The target is caffeoyl-CoA O-methyltransferase from Solirubrobacter, and the binder is a 125-residue nanobody.

Target sequence: MGRMPRDPELSDYLTRFAGQDEVLARVERETRLLPNAGMLSRPDQAALLTILTRTLDAKVAVEVGTFTGYGAICIARGLAEGGTLTCFEVSEELAAIAQRNLDAAGLTDRVRITLGPAEENLAQLPDEPHIDIAYVDADKTGYPAYYDALVPRMRPGGLLVLDNTLLGQRVLDPQDERARTMAALNERVAADERVESVLLGLSDGVTLARKR

Starting nanobody: QVQLVESGGGLVQAGGSLRLACIASGRTFSEYAMAWFRQAPGKEREFVAAITSDSSFTYYGESVKGRFTISRDNAKNTVYLQMNRLKPEDTAVYFCAAEDPRGQSATRPEDHVFWGQGTQVTVSS

Predicted complex (target, then binder):
């Protein structure tokens, strides 16, 4: 799965305003060497995560799907004093890359990467509402399980962010399991009285779900 | 406006080593991520290794990981491929390539804007 196509000139322009410093630029350059480089969050979308995290005064953050650490750096930079980010990543190789990038960003003390299947790791978090912000950018067929685990654990007023919720616009006429799963989840989130939500046409679709 | 010329290929016995070099002419070599690809007769072009413009990160194809090392010297406009413990299945024409900055991945041949003409590596048993 990759990012939706965008006019290269527009992408270059938007990147100029995404607060991408040399640390983040290096993560992007390194990520482009990987076969799944298209999974990298766009710089403007990742910068939004920093702003949302900071606006919430977030102290407890969770990320499902760490990849090379670009999103994790952005979330961690927005954390309130004493705040922490827990990331779940299944790939030892990607987790090692993300850890080196987090270390280079000076974020070693604020971020913990936990290896293993996210479903299992999410289940081990405290059951009560406590998470200020959660970001999901992982395997699309797993999104319903991640949503079901995270919403009860979000504090009232906390924000759950689901990435890639348009799935290349395939949700408009689903022809495969991933697209059907995402389209069905979009309907479930919209009907879920535990949250107020919106699906934004930003990038490949970003769903914001604020816990009531 | 970048020309790439590979050298260092040849015949070597299994278990041996070779070092390939790719010299770039033209401006801005130091701005490109660089990759090596190879193509055996009757097969598709295969990703071998890639290196970022500042050498801070490298990535290797699974079949060569642990045996090959990519490096670069930006002062000499050169990228290298050190090939150790060579096997007959490493026999191929080896190409260096410069990544398209707007491409998706250094592992995809279509995401490269400049290519060398290739150098033959033959590993005999």
């Amino acid at each position: 799965m990759g990012r939706m196509p965008r006019d290269p000139e527009l992408s270059d322009y938007l990147t100029r305003f995404a607060g991408q410093d040399e640390v983040l630029a290096r993560v992007e350059r390194e990520t482009r060497l990987l076969p799944n480089a298209g999974m990298l969050s766009r710089p403007d979308q990742a910068a939004l995560l920093t702003i949302l995290t900071r606006t919430l005064d977030a102290k407890v953050a969770v990320e499902v799907g760490t990849f090379t650490g670009y999103g994790a750096i952005c979330i961690a930079r927005g954390l309130a004093e004493g705040g922490t980010l827990t990331c779940f990543e299944v790939s030892e190789e990607l987790a090692a890359i993300a850890q080196r990038n987090l270390d280079a960003a000076g974020l070693t003390d604020r971020v913990r990467i936990t290896l293993g299947p996210a479903e299992e790791n999410l289940a081990q978090l405290p059951d009560e509402p406590h998470i200020d912000i959660a970001y999901v950018d992982a395997d699309k067929t797993g999104y319903p399980a991640y949503y079901d685990a995270l919403v009860p654990r979000m504090r009232p007023g906390g924000l759950l962010v689901l990435d890639n919720t348009l799935l290349g616009q395939r949700v408009l006429d689903p022809q495969d399991e991933r697209a059907r799963t995402m389209a069905a989840l979009n309907e479930r989130v919209a009907a879920d009285e535990r949250v107020e939500s919106v699906l934004l046409g930003l990038s490949d679709g970003v769903t914001l779900a604020r816990k009531r | 406006q970048v020309q790439l010329v590979e050298s260092g290929g040849g015949l070597v016995q299994a278990g041996g080593s070779l070092r390939l070099a790719c010299i770039a002419s033209g401006r801005t070599f130091s701005e490109y991520a660089m990759a090596w690809f190879r193509q055996a007769p009757g097969k598709e072009r295969e990703f071998v290794a890639a290196i970022t413009s500042d050498s801070s990160f490298t990535y290797y194809g699974e079949s060569v990981k642990g045996r090959f090392t990519i490096s670069r010297d930006n002062a000499k406009n050169t990228v290298y491929l050190q090939m150790n413990r060579l096997k007959p299945e490493d026999t191929a024409v080896y190409f260096c390539a410069a990544e398209d900055p707007r491409g998706q991945s250094a592992t995809r041949p279509e995401d490269h804007v400049f290519w060398g003409q290739g150098t033959q590596v033959t590993v005999s048993s």

The site centres on a target helix carrying R29, E30, R32 and L33 and the adjoining loop residues L34 and P35. The nanobody's CDR2 loop covers the hydrophobic patch from L33 to P35, while its CDR3 loop hydrogen-bonds to R32 and L34. Numbering is sequential along each chain and follows no antibody scheme.

All structures and binding outcomes here are computational estimates, and none has been measured. Each step makes one or more swaps in the working design, the best nanobody so far.

## Step 1: A50N, D100V, S105K

Introduced together, A50N, D100V and S105K are a large setback for predicted binding. Beforehand, binder A50 rests against target L33, the D100 backbone hydrogen-bonds to R32, and S105 bonds to the L34 backbone. The variant cannot be placed reliably, and no single swap can be blamed.

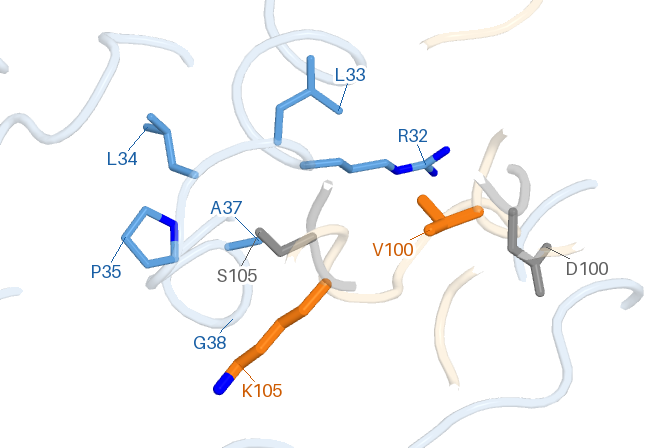
S105K and D100V near target R32 to P35, with old side chains gray, new ones orange and target residues blue. Dashes in these pictures mark polar contacts in a single prediction; the text counts only contacts that most of the models share.

## Step 2: S56D, Q104L, S105I

The predicted change in binding for S56D, Q104L and S105I is a large decrease. Binder S56 and Q104 only graze the target, whereas S105 bonds to its backbone. Isoleucine lacks serine's hydroxyl, a possible cause, but the swaps are not separated and their contacts are uncertain.

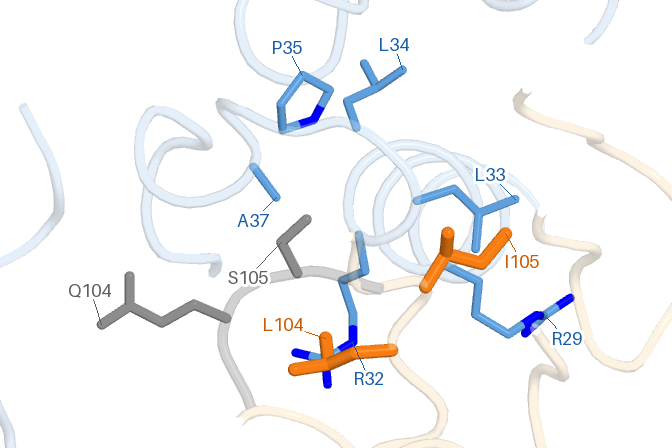
S105I and Q104L, laid onto the earlier pose, near target R32, L34 and A37.

## Step 3: Q104V

With Q104V on the binder, predicted binding rises. Glutamine only brushes target R32 and A37, while valine packs against A37. A compact nonpolar side chain probably suits the alanine methyl better than a flexible amide does. Q104V joins the working design.

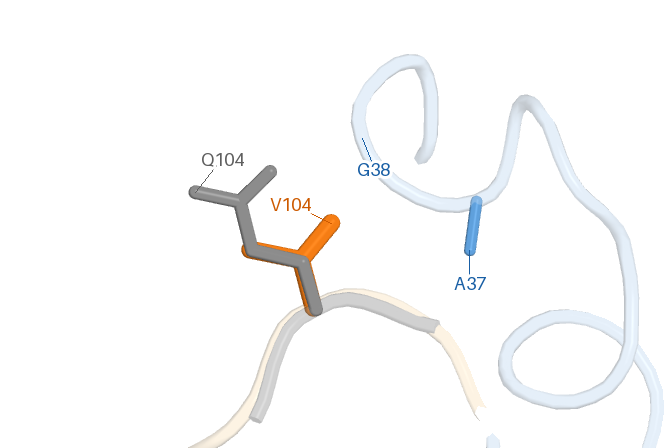
Q104V beside target A37 and G38.

## Step 4: G103D

G103D is predicted to weaken binding greatly. The glycine backbone hydrogen-bonds to target R32, and the variant has no dependable pose. This part of CDR3 may need glycine's flexibility or small size, even with a positive target residue nearby.

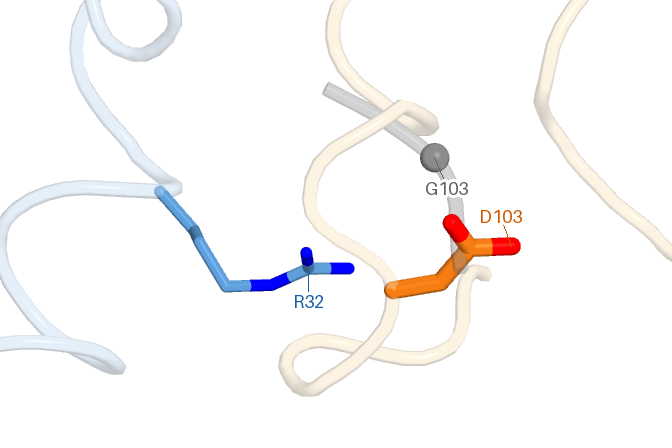
G103D, laid onto the earlier pose, beside target R32.

## Step 5: E99L

For E99L, the computed verdict on binding is strongly favorable. Glutamate forms a salt bridge with target R32, and leucine packs against that residue instead. Arginine offers a hydrocarbon stem as well as a charge, and covering it may be worth more than an ion pair that must shed water to form. E99L is carried forward.

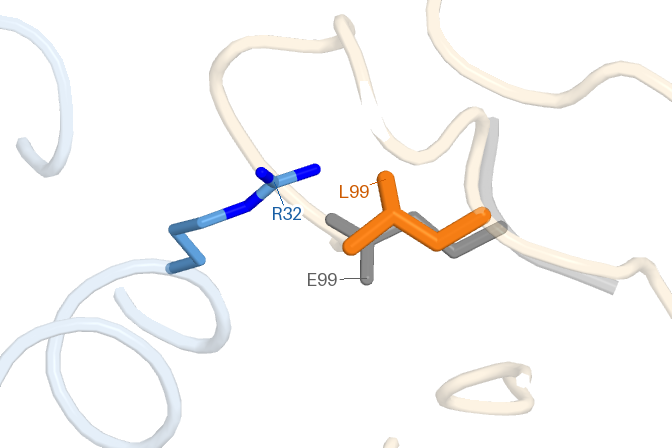
E99L beside target R32.

## Step 6: A50I

Introducing A50I is a major setback for modelled binding. In the working design, alanine lies just within reach of target L33. Isoleucine leaves the docking uncertain, perhaps because there is no room for a branched side chain.

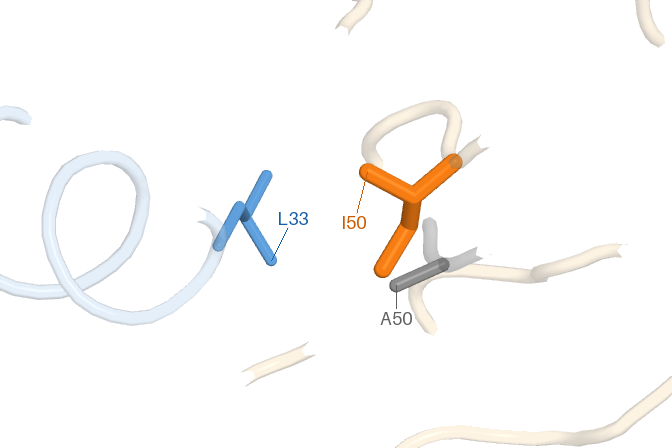
A50I beside target L33.

## Step 7: D100E

D100E brings a large decrease in predicted binding. Binder D100 hydrogen-bonds to target R32 through its backbone, which glutamate could also do, yet no reliable complex emerges. The contacts do not explain the loss.

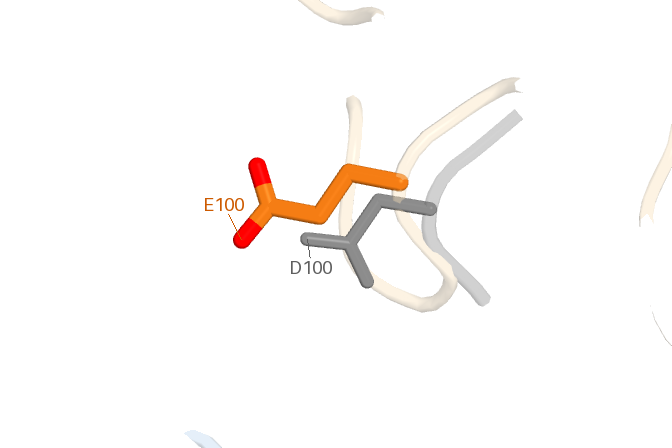
D100E, with no target residue close enough to be drawn.

## Step 8: S53G, D54E, D100S

With S53G, D54E and D100S, predicted binding is up on the working design. Binder S53 and D54 only skim target R29 at this point. Afterwards G53 has no steady contact, but the longer E54 forms a salt bridge with R29, despite the like charge of target E30 nearby. Binder S100 keeps the backbone bond to R32, and the unchanged S56 gains a hydrogen bond to E30. The gain belongs to the set, and all three swaps are kept.

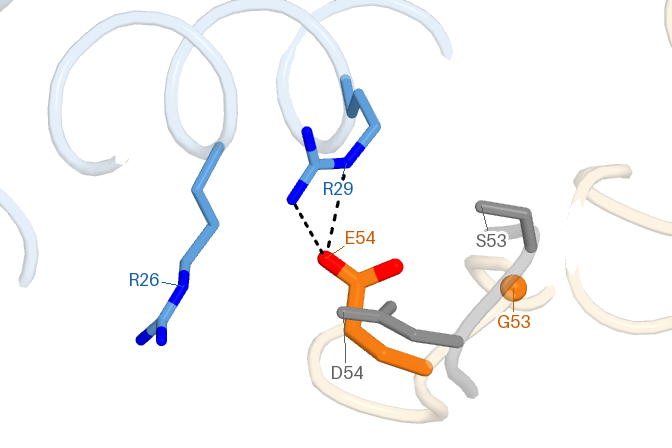
D54E and S53G near target R26 and R29.

## Step 9: S56K

S56K is expected to weaken binding sharply. Serine hydrogen-bonds to target E30 and, through its backbone, to target R100, whereas lysine merely packs against R100. Binder S55 picks up a bond to E30, but E54 loses its salt bridge, and L99 and S100 lose their R32 contacts. This suggests that the long side chain shifts the wider interface.

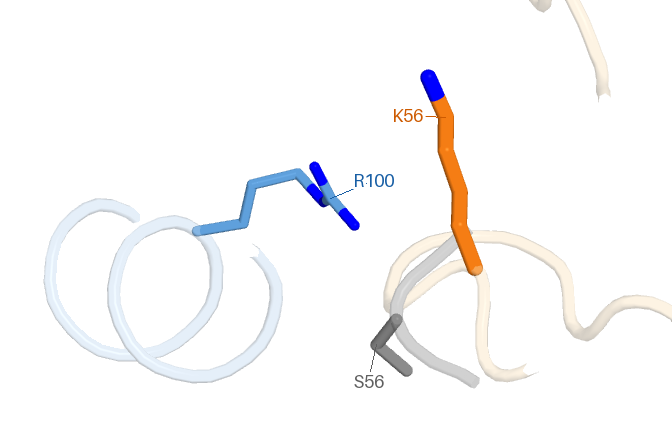
S56K beside target R100, with the old binder laid onto the new pose.

## Step 10: S56W

For S56W, the predicted verdict is strongly unfavorable. Tryptophan lies against target R26 and E30 but makes neither of serine's hydrogen bonds. The added surface apparently cannot replace them.

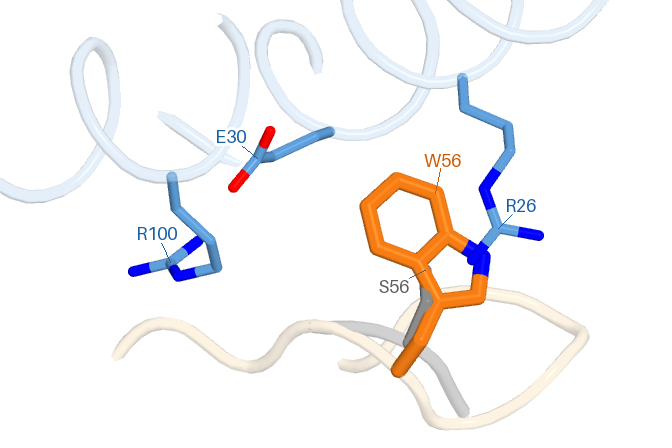
S56W among target R26, E30 and R100.

## Step 11: T52A, Y59P, S105R

Together, T52A, Y59P and S105R are a severe setback for computed binding. Binder T52 packs against target E30 and L33, Y59 covers L33 to P35, and S105 bonds to the L34 backbone. Any of the swaps could disrupt this grip, and the variant gives no trustworthy pose to distinguish them.

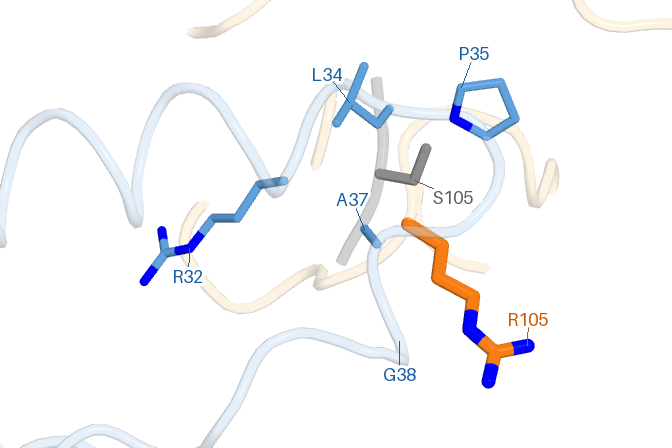
S105R near target R32, L34, P35, A37 and G38.

## Step 12: T107Y

The modelled change in binding for T107Y is a steep drop. Threonine sits against target P35, and with tyrosine the nanobody's placement becomes uncertain. The ring may be too large for this spot.

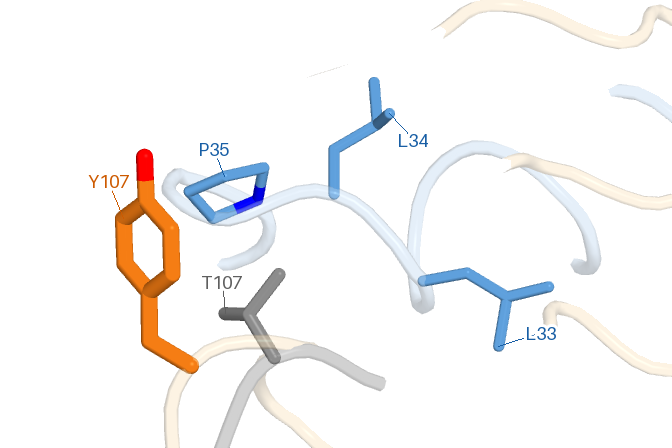
T107Y near target L33, L34 and P35.

## Step 13: E54G, S56D, L99R

With E54G, S56D and L99R, predicted binding falls far below the working design. Binder G54 and D56 make no steady contacts, giving up the links to target R29, E30 and R100. Binder R99 still packs against R32 and bonds to its backbone, but A50 loses L33, and F57 loses L33 and L34. The new bond seems unable to offset a loosened CDR2.

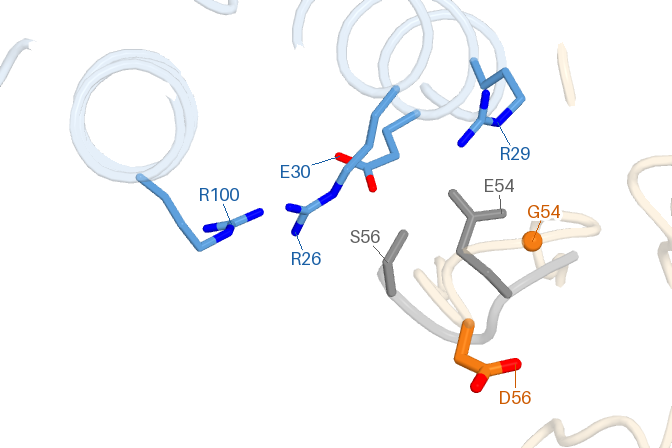
S56D and E54G near target R26, R29, E30 and R100.

## Step 14: F57Y

F57Y is predicted to weaken binding greatly. Phenylalanine nestles among target E30, L33, L34 and I97, and the variant has no convincing bound arrangement. The added hydroxyl probably fits poorly in this largely nonpolar pocket.

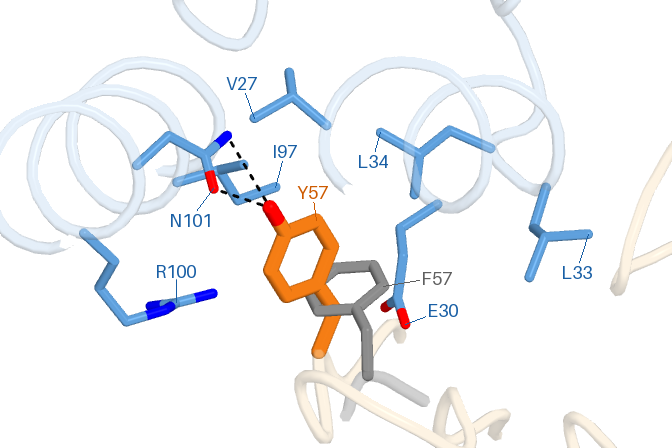
F57Y among target residues including E30, L33, L34 and I97.

## Step 15: E54I, Y59N, L99K

For E54I, Y59N and L99K, the computed verdict is strongly unfavorable. The swaps remove the charge paired with target R29, take away the ring covering L33 to P35, and put a positive residue where leucine meets R32. Each could contribute, but the new contacts cannot be assigned reliably.

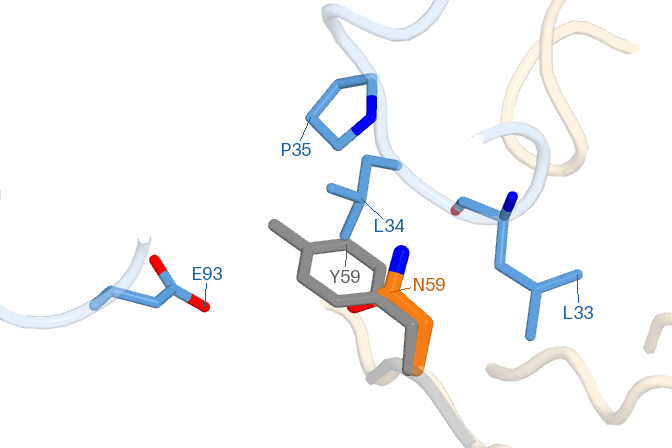
Y59N, laid onto the earlier pose, near target L33, L34, P35 and E93.

## What the target wants

The best design is the one from step 8. It carries S53G, D54E, E99L, D100S and Q104V, has a confidently modelled interface, and is predicted to bind far better than the start.

Final nanobody: QVQLVESGGGLVQAGGSLRLACIASGRTFSEYAMAWFRQAPGKEREFVAAITGESSFTYYGESVKGRFTISRDNAKNTVYLQMNRLKPEDTAVYFCAALSPRGVSATRPEDHVFWGQGTQVTVSS

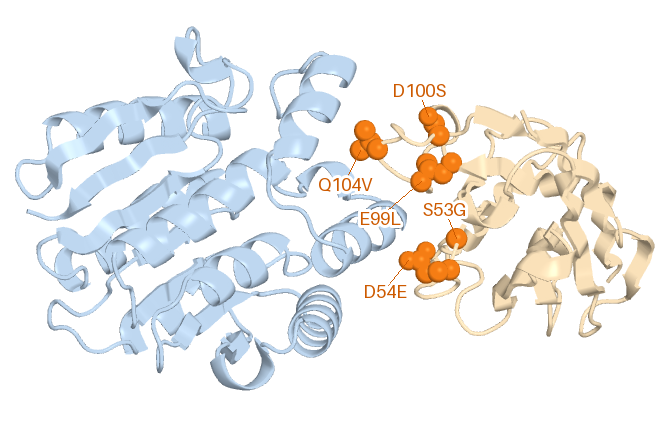
The whole final complex, with the target pale blue, the binder pale orange and side chains that differ from the start as orange spheres.

In CDR2, the predictions favor a close fit over the target's hydrophobic patch: small A50, T52, and the rings of F57 and Y59. Beside these, they favor a small hydrogen-bonding serine at 56. Glutamate at 54 reaches target R29, though its benefit is seen only together with G53 and S100.

In CDR3, they favor nonpolar L99 against target R32 and V104 against A37, the gains traceable to single swaps. The backbones of binder S100, P101, G103 and A106 hold target R32, while S105 bonds to L34, compact T107 meets P35, and R102 pairs with D12.

The predictions argue against extra bulk at binder positions 50, 56 and 107, aspartate at 103, and even the conservative swaps F57Y and D100E. Replacing binder T52, Y59 or S105 also fares badly, but only combined swaps test these positions, so their individual importance remains an inference.